# A nanobody against a helix-turn-helix protein

The starting design is a nanobody that sits against a DNA-binding helix-turn-helix protein from Pseudomonadota, using its three CDR loops and part of its framework. All structures and binding effects here are computed, not measured.

Target sequence: MNTPLKIARKRKNLTLMQVAELIKSDAGNISRIERGQQTPSKELVEKLVALFKDEGLTELHILFPERYTD

Starting nanobody: EVQLVESGGGLVQAGGSLRLSCAASGFTFSDYYMDWYRQAPGKQRVVVASISKNGKPLYSNSVKGRFTISRDNAKNTVYLQMNSLKPEDTAVYYCAANLIRSEELTLYFYWGQGTQVTVSS

Here is the predicted structure of the unmutated complex.
């Protein structure tokens, strides 16, 4: 499923490991978050929004990815 | 050409109310999620409220119960009714439109210019 976070990551041409390194997390954590299977901490949400702001990513996209699927 | 034009901002005393409007053009309004964001001085722009294409609202915890988002698809306009305003609500408020096309792996996202809201104590 292509969640907003996955779309933003792919548009920025970043791997899960690269994202994890940039925001001081791990690739497994980022994978679960982008699949909607784990709720990130407030701090992690802020870092992801900052990283992907030019791609239009918001906290709602991260916290409620199911809202933005067809 | 996509345009989002906010209006309705201003100076208001704490406990007061304001109604923001955002007029949209250049895209199929009824297909888009419409959002309100705000940016307080020295802080990141954060989402305040969102309304789905089907009219389902979602609010940040800081405004839930005080703010109401609504849309009028016939007028291509989204609104934010802000009640019980607090000094911490002081910010530039931005209208945004977004649409995800999963098959294209594309997020369409547009911002307005912003309208200032100042809440005095």
């Amino acid at each position: 499923m292509n969640t907003p976070l996955k779309i933003a990551r792919k548009r920025k041409n970043l791997t899960l490991m690269q994202v994890a390194e940039l925001i001081k997390s791990d690739a497994g954590n980022i994978s679960r978050i982008e699949r909607g299977q784990q709720t990130p901490s407030k701090e992690l949400v802020e870092k992801l929004v900052a990283l992907f702001k030019d791609e239009g990513l918001t906290e709602l996209h991260i916290l409620f990815p199911e809202r933005y699927t067809d | 050409e996509v345009q989002l034009v906010e209006s309705g901002g201003g100076l208001v005393q704490a406990g007061g109310s304001l109604r923001l409007s955002c007029a949209a053009s250049g895209f199929t309004f009824s297909d888009y999620y419409m959002d309100w964001y705000r940016q307080a001085p020295g802080k990141q722009r954060v989402v305040v409220a969102s309304i789905s294409k089907n009219g389902k609202p979602l609010y940040s915890n800081s405004v839930k119960g005080r703010f109401t988002i609504s849309r009028d698809n016939a007028k291509n306009t989204v609104y934010l009714q802000m009640n019980s305003l607090k000094p911490e609500d002081t910010a530039v408020y931005y209208c945004a439109a977004n649409l995800i096309r999963s098959e294209e792996l594309t997020l369409y996202f547009y911002w307005g210019q912003g309208t200032q809201v100042t809440v005095s104590s």

Numbering is sequential along each chain. Nanobody Tyr33 (CDR1), Ser50 and Leu58 (both CDR2) gather around target Arg67, while framework Tyr37 and Val47 cover target residues 58–60. CDR3 meets the target's N-terminus, Gly56, Thr58, His61 and Tyr68.

Each mutant is made from and compared with the reference, the best design so far.

## The CDR3 loop

Q: Nanobody Ile100 rests on target Pro4 and Tyr68, and Phe109 on target Gly56 and Thr58. What does Ile100→Ala + Phe109→Thr do?

A: It brings a large predicted gain and becomes the reference. Ala100 only grazes the target, while Thr109 hydrogen-bonds to the target's Gly56 backbone. Nanobody Asp35 and Tyr37 now meet target Leu60, although Asn98 loses its hydrogen bond to target His61. Smaller side chains may let the nanobody settle differently, but neither mutation can be credited alone.

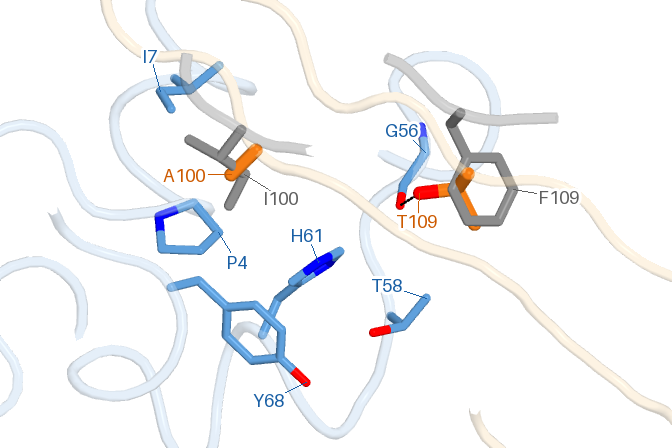
Ile100→Ala + Phe109→Thr near target Pro4, Gly56 and Tyr68, with old side chains gray, new ones orange and target residues blue. These views use one predicted model apiece and draw its polar contacts as dashes; the description keeps to bonds found in a majority of the models.

Q: Ala100 lightly brushes target Ile7 and Tyr68. How does Ala100→Thr fare?

A: It outperforms in silico and joins Thr109 in the new reference. Thr100 hydrogen-bonds to the target's Tyr68 backbone and contacts Asp70. Hydrogen bonds also appear from nanobody Ser50 to target Tyr68, and from Ser102 to target Asp70. A small hydroxyl-bearing side chain seems to suit the target's polar C-terminal end.

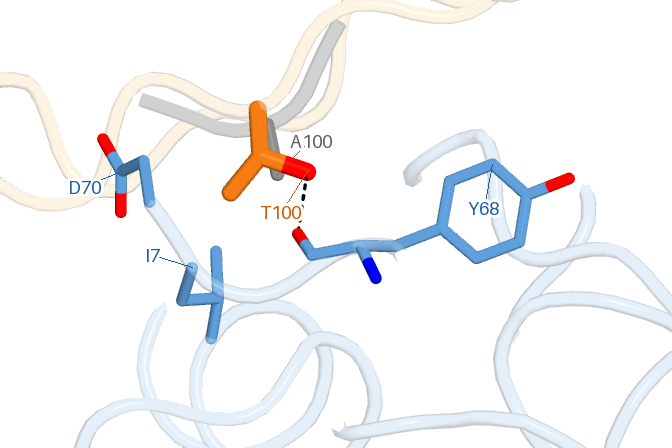
Ala100→Thr beside target Ile7, Tyr68 and Asp70.

Q: Arg101 skims target Asp70, and Leu107 nestles among target Pro4, Ile7, Gly56 and Leu57. What follows from Arg101→Glu + Leu107→Phe?

A: A large predicted loss. Phe107 keeps those partners and adds target His61, but Glu101 makes no lasting contact and Thr100 loses its hold. Repulsion from target Asp70 or the ring's bulk could be responsible.

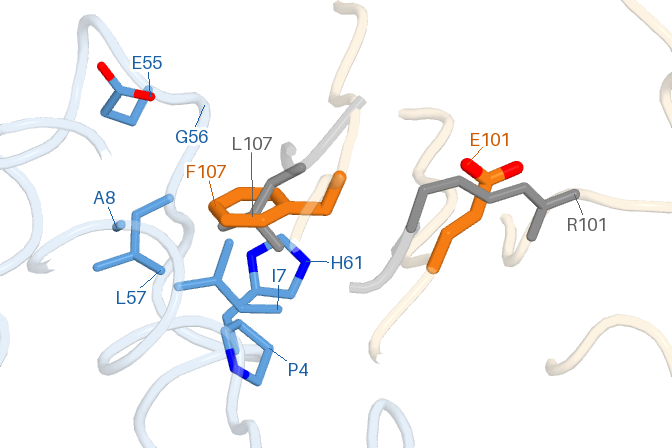
Arg101→Glu + Leu107→Phe with target Pro4, Ile7, Gly56, Leu57 and His61.

## Around target Arg67 and Arg11

Q: Tyr33 lies against target Arg67 and Tyr68 and hydrogen-bonds to the Arg67 backbone; Thr106 in CDR3 bonds to target Arg11. What about Tyr33→Gln + Thr106→Tyr?

A: The mutant underperforms badly in silico, and no reliable complex emerges. Removing one aromatic ring may cost packing, or adding the other may crowd the loop.

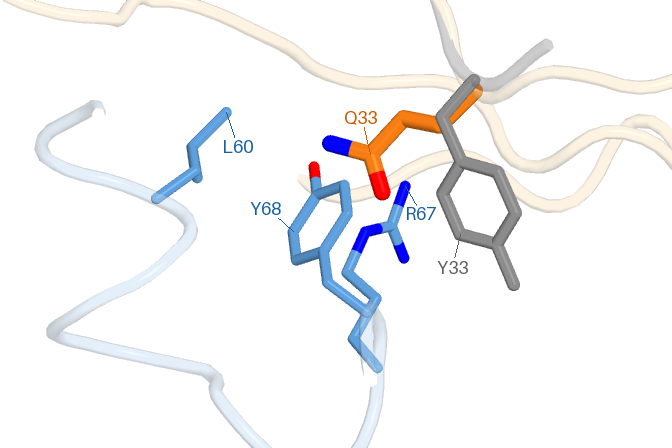
Tyr33→Gln overlaid on the reference pose, near target Leu60, Arg67 and Tyr68.

Q: Leu58 contacts target Phe64 and Arg67, while Glu104 in CDR3 just reaches target Arg11. How does Leu58→Phe + Glu104→Thr compare?

A: The predicted loss is large. Phe58 trades target Arg67 for Leu60, which nanobody Asp35 and Tyr37 stop packing against, and Thr104 has no stable partner. The ring may displace its neighbours, though the lost negative charge could also matter.

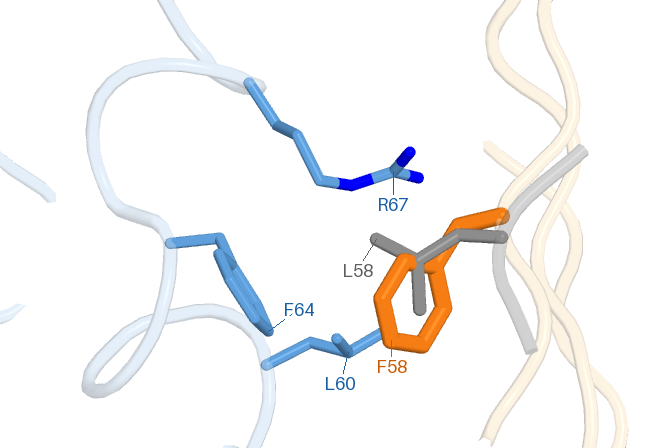
Leu58→Phe among target Leu60, Phe64 and Arg67.

Q: Thr106 hydrogen-bonds to target Arg11. What happens with Thr106→Ser?

A: It underperforms by a wide margin in silico. Ser106 only brushes target Ile7 and Arg11, and Thr100 lets go of target Tyr68 and Asp70. Serine retains the hydroxyl, so threonine's methyl branch probably helps orient that group and the loop.

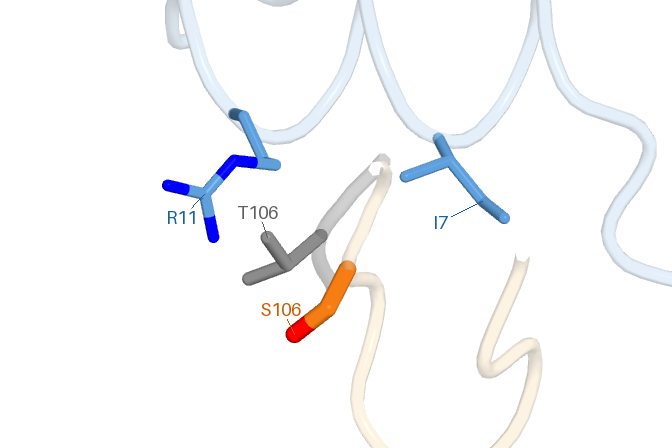
Thr106→Ser beside target Ile7 and Arg11.

## Between target Pro4 and Tyr68

Q: Thr100 bonds to the target's Tyr68 backbone and touches Asp70. What is the effect of Thr100→Val?

A: A predicted loss. Val100 leans on target Tyr68 without the hydrogen bond, and nanobody Ser50 loses its bond to that residue too. Valine has nearly threonine's shape, which points to the hydroxyl as the useful feature.

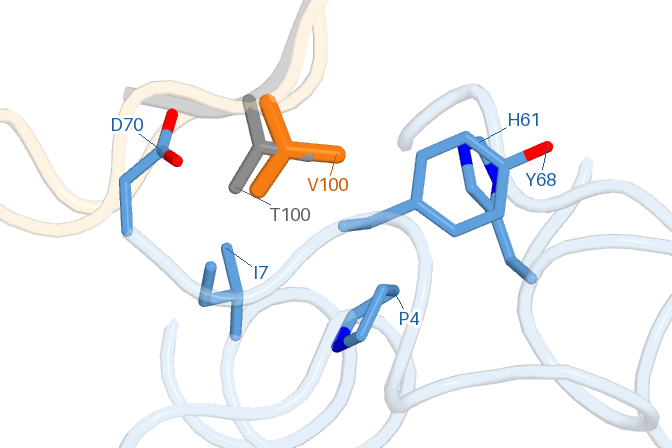
Thr100→Val near target Pro4, Tyr68 and Asp70.

Q: Thr100 engages target Tyr68 and Asp70, and Leu107 the patch of target Pro4, Ile7, Gly56 and Leu57. How does Thr100→Ala + Leu107→Ile do?

A: It underperforms in silico. Ala100 lacks the hydrogen bond, and Ile107 no longer reaches target Ile7. Undoing the earlier gain at position 100 could explain the loss, leaving isoleucine's own effect uncertain.

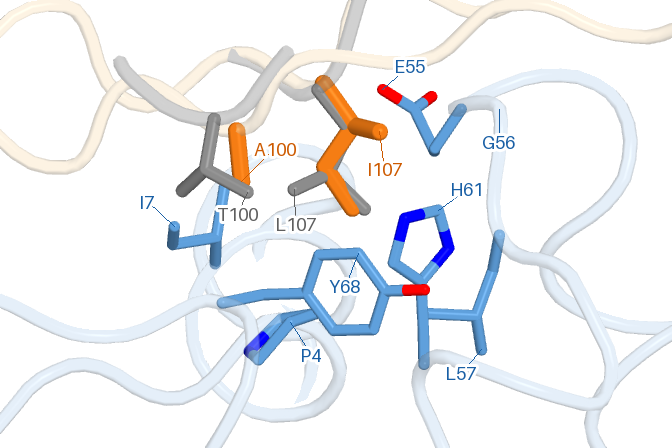
Thr100→Ala + Leu107→Ile with target Pro4, Ile7, Gly56, Leu57 and Tyr68.

Q: Leu107 sits against that same target patch. What does Leu107→Gln do?

A: It causes a large predicted loss, with no dependable placement on the target. A polar amide is probably costly to bury against this mostly nonpolar surface.

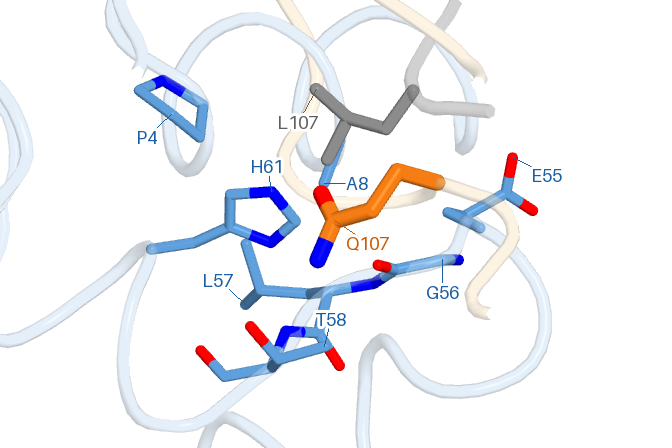
Leu107→Gln overlaid on the reference pose, near target Pro4, Gly56 and Leu57.

## CDR2 and the middle of CDR3

Q: Ser50 hydrogen-bonds to target Arg67 and Tyr68. Leu105 lies on target Ile7 and Lys10, its backbone bonding to target Arg11. What comes of Ser50→Thr + Leu105→Asp?

A: The pair underperforms sharply in silico, and its binding geometry is uncertain. An extra methyl may crowd position 50, or aspartate may be a poor substitute for leucine's nonpolar packing.

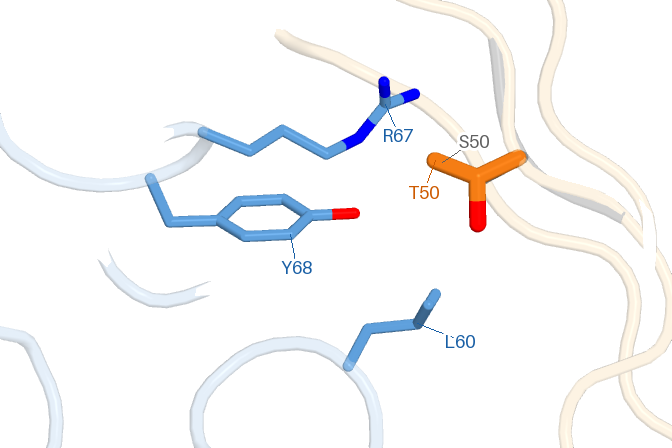
Ser50→Thr overlaid on the reference pose, near target Leu60, Arg67 and Tyr68.

Q: Ser50 bridges target Arg67 and Tyr68, while Ser102 touches target Asn2 and bonds to Asp70. And Ser50→Asn + Ser102→Asp?

A: The result is a large predicted loss without a trustworthy complex. Asn50 may be too big, and Asp102 may repel target Asp70; their effects cannot be separated.

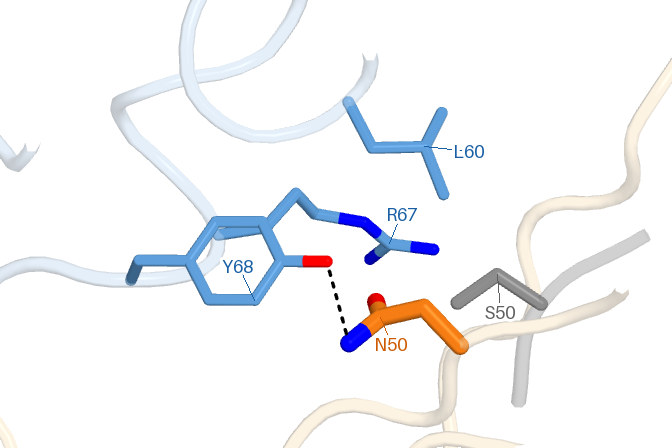
Ser50→Asn beside target Leu60, Arg67 and Tyr68.

Q: Thr100 meets target Tyr68 and Asp70, and Leu105 covers target Ile7 and Lys10. How does Thr100→Trp + Leu105→Val fare?

A: It falls far below the reference in silico. Trp100 keeps a bond to the target's Tyr68 backbone and spreads over its N-terminal residues, while Val105 loses target Lys10. Thr106 gives up its bond to target Arg11, and Leu107 leaves target Pro4. The large ring may win its contacts at the expense of the rest of the loop.

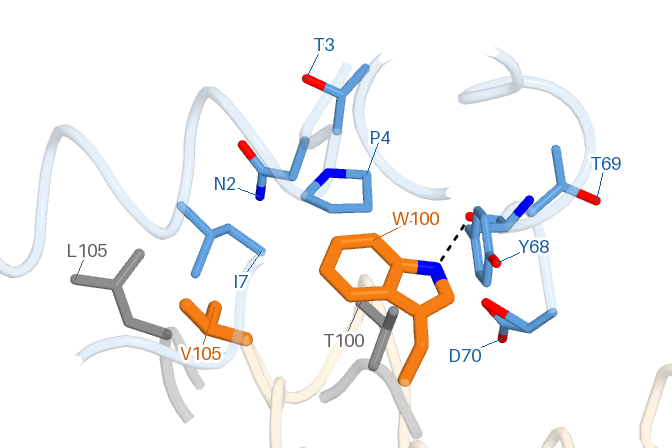
Thr100→Trp + Leu105→Val with target Asn2, Pro4, Ile7, Tyr68 and Asp70.

Q: Leu107 contacts target Pro4, Ile7, Gly56 and Leu57. What about Leu107→Asn?

A: A large loss is predicted, and the nanobody finds no convincing position. Asparagine is close to leucine in size, so polarity is the likelier problem.

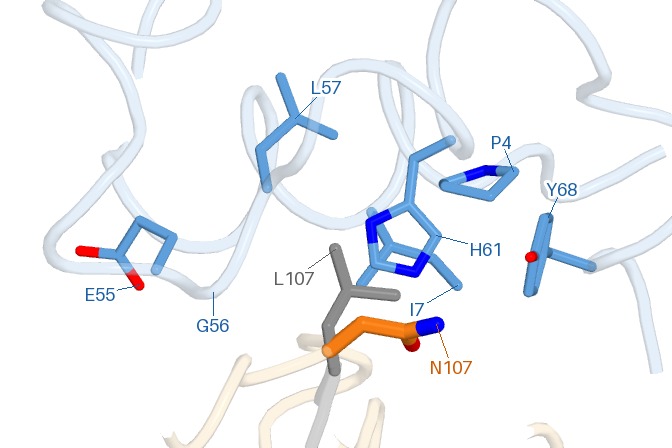
Leu107→Asn overlaid on the reference pose, near target Pro4, Ile7, Gly56 and Leu57.

## CDR1 and CDR3 contacts

Q: Tyr33 presses on target Arg67 and Tyr68, and Arg101 grazes target Asp70. What does Tyr33→Ser + Arg101→Ser change?

A: It underperforms heavily in silico. Ser101 gains a hydrogen bond to target Asp70, but Ser33 hardly reaches the ring's former partners, and Thr100 loses its contacts. The missing ring is a plausible cause, though it is not tested alone.

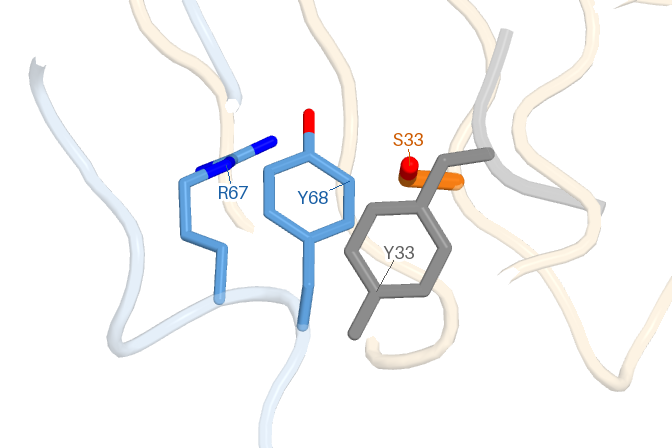
Tyr33→Ser beside target Arg67 and Tyr68.

Q: Asp35 in CDR1 touches target Leu60. How does Asp35→Met compare?

A: It gives a large predicted loss and no well-defined complex. The contacts do not explain this, since methionine would ordinarily suit a neighbouring leucine.

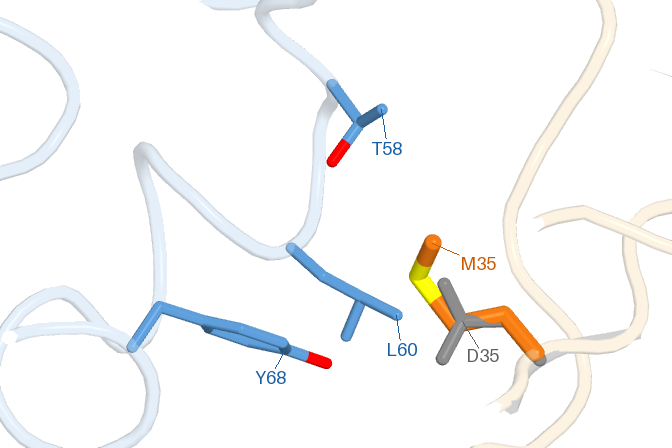
Asp35→Met overlaid on the reference pose, near target Thr58, Leu60 and Tyr68.

Q: Arg101 skims target Asp70, while Leu105 rests on target Ile7 and Lys10. What follows from Arg101→Ala + Leu105→Asp?

A: The predicted loss is large, and the arrangement of the two proteins is unresolved. Both mutants carrying Asp105 fare poorly, which casts suspicion on it without isolating it.

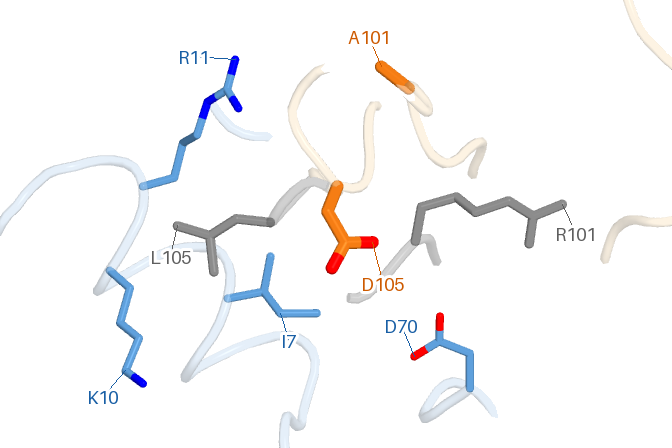
Arg101→Ala + Leu105→Asp overlaid on the reference pose, near target Ile7, Lys10, Arg11 and Asp70.

Q: Leu107 lies between target Pro4, Ile7, Gly56 and Leu57. What happens with Leu107→Gly?

A: The mutant greatly underperforms in silico, with no reliable binding mode. Glycine probably leaves the patch uncovered and loosens the loop.

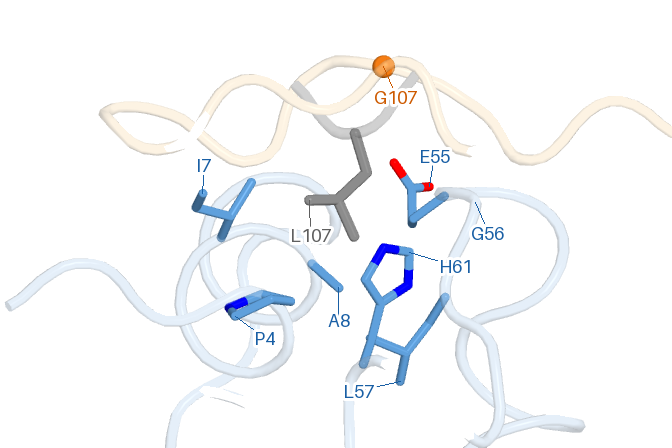
Leu107→Gly overlaid on the reference pose, near target Pro4, Ile7, Gly56 and Leu57.

## The whole interface

The best design carries Ile100→Thr + Phe109→Thr. It shows a large predicted gain over the start, and its interface is modelled with confidence.

Final nanobody: EVQLVESGGGLVQAGGSLRLSCAASGFTFSDYYMDWYRQAPGKQRVVVASISKNGKPLYSNSVKGRFTISRDNAKNTVYLQMNSLKPEDTAVYYCAANLTRSEELTLYTYWGQGTQVTVSS

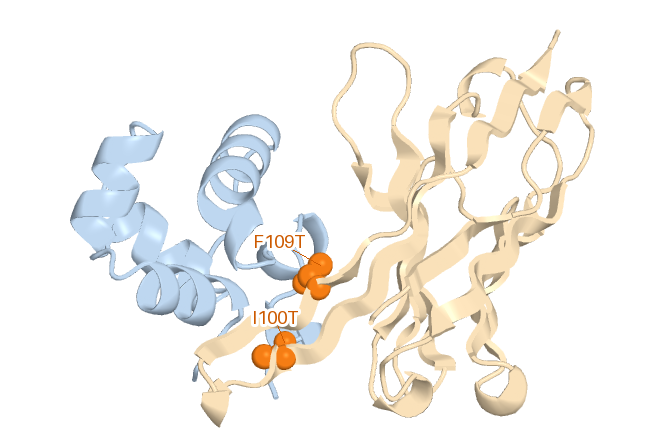
The final complex, with the target pale blue, the nanobody pale orange and side chains that differ from the start as orange spheres.

The predictions favor small hydroxyl-bearing side chains where the target offers polar groups: Thr100 at its Tyr68 backbone, and Thr106 at its Arg11. Thr109 at target Gyl56's backbone, Ser50 at target Arg67 and Tyr68, and Ser102 at target Asp70 fit this pattern, although they are only changed in pairs.

For packing, the predictions favor leucine at position 107, against target Pro4, Ile7, Gly56 and Leu57, and they prefer Asp35 to methionine beside target Leu60. Paired mutations suggest also keeping aromatic Tyr33 and aliphatic Leu58 and Leu105.

They argue against amides or glycine at 107, valine or alanine in place of Thr100, and serine at 106. Less directly, they disfavor bulky rings at 58, 100, 106 and 107, and acidic residues at 101, 102 and 105. On this target, new contacts bring no predicted gain in mutants that lose the hydrogen bond between nanobody Ser50 and target Tyr68.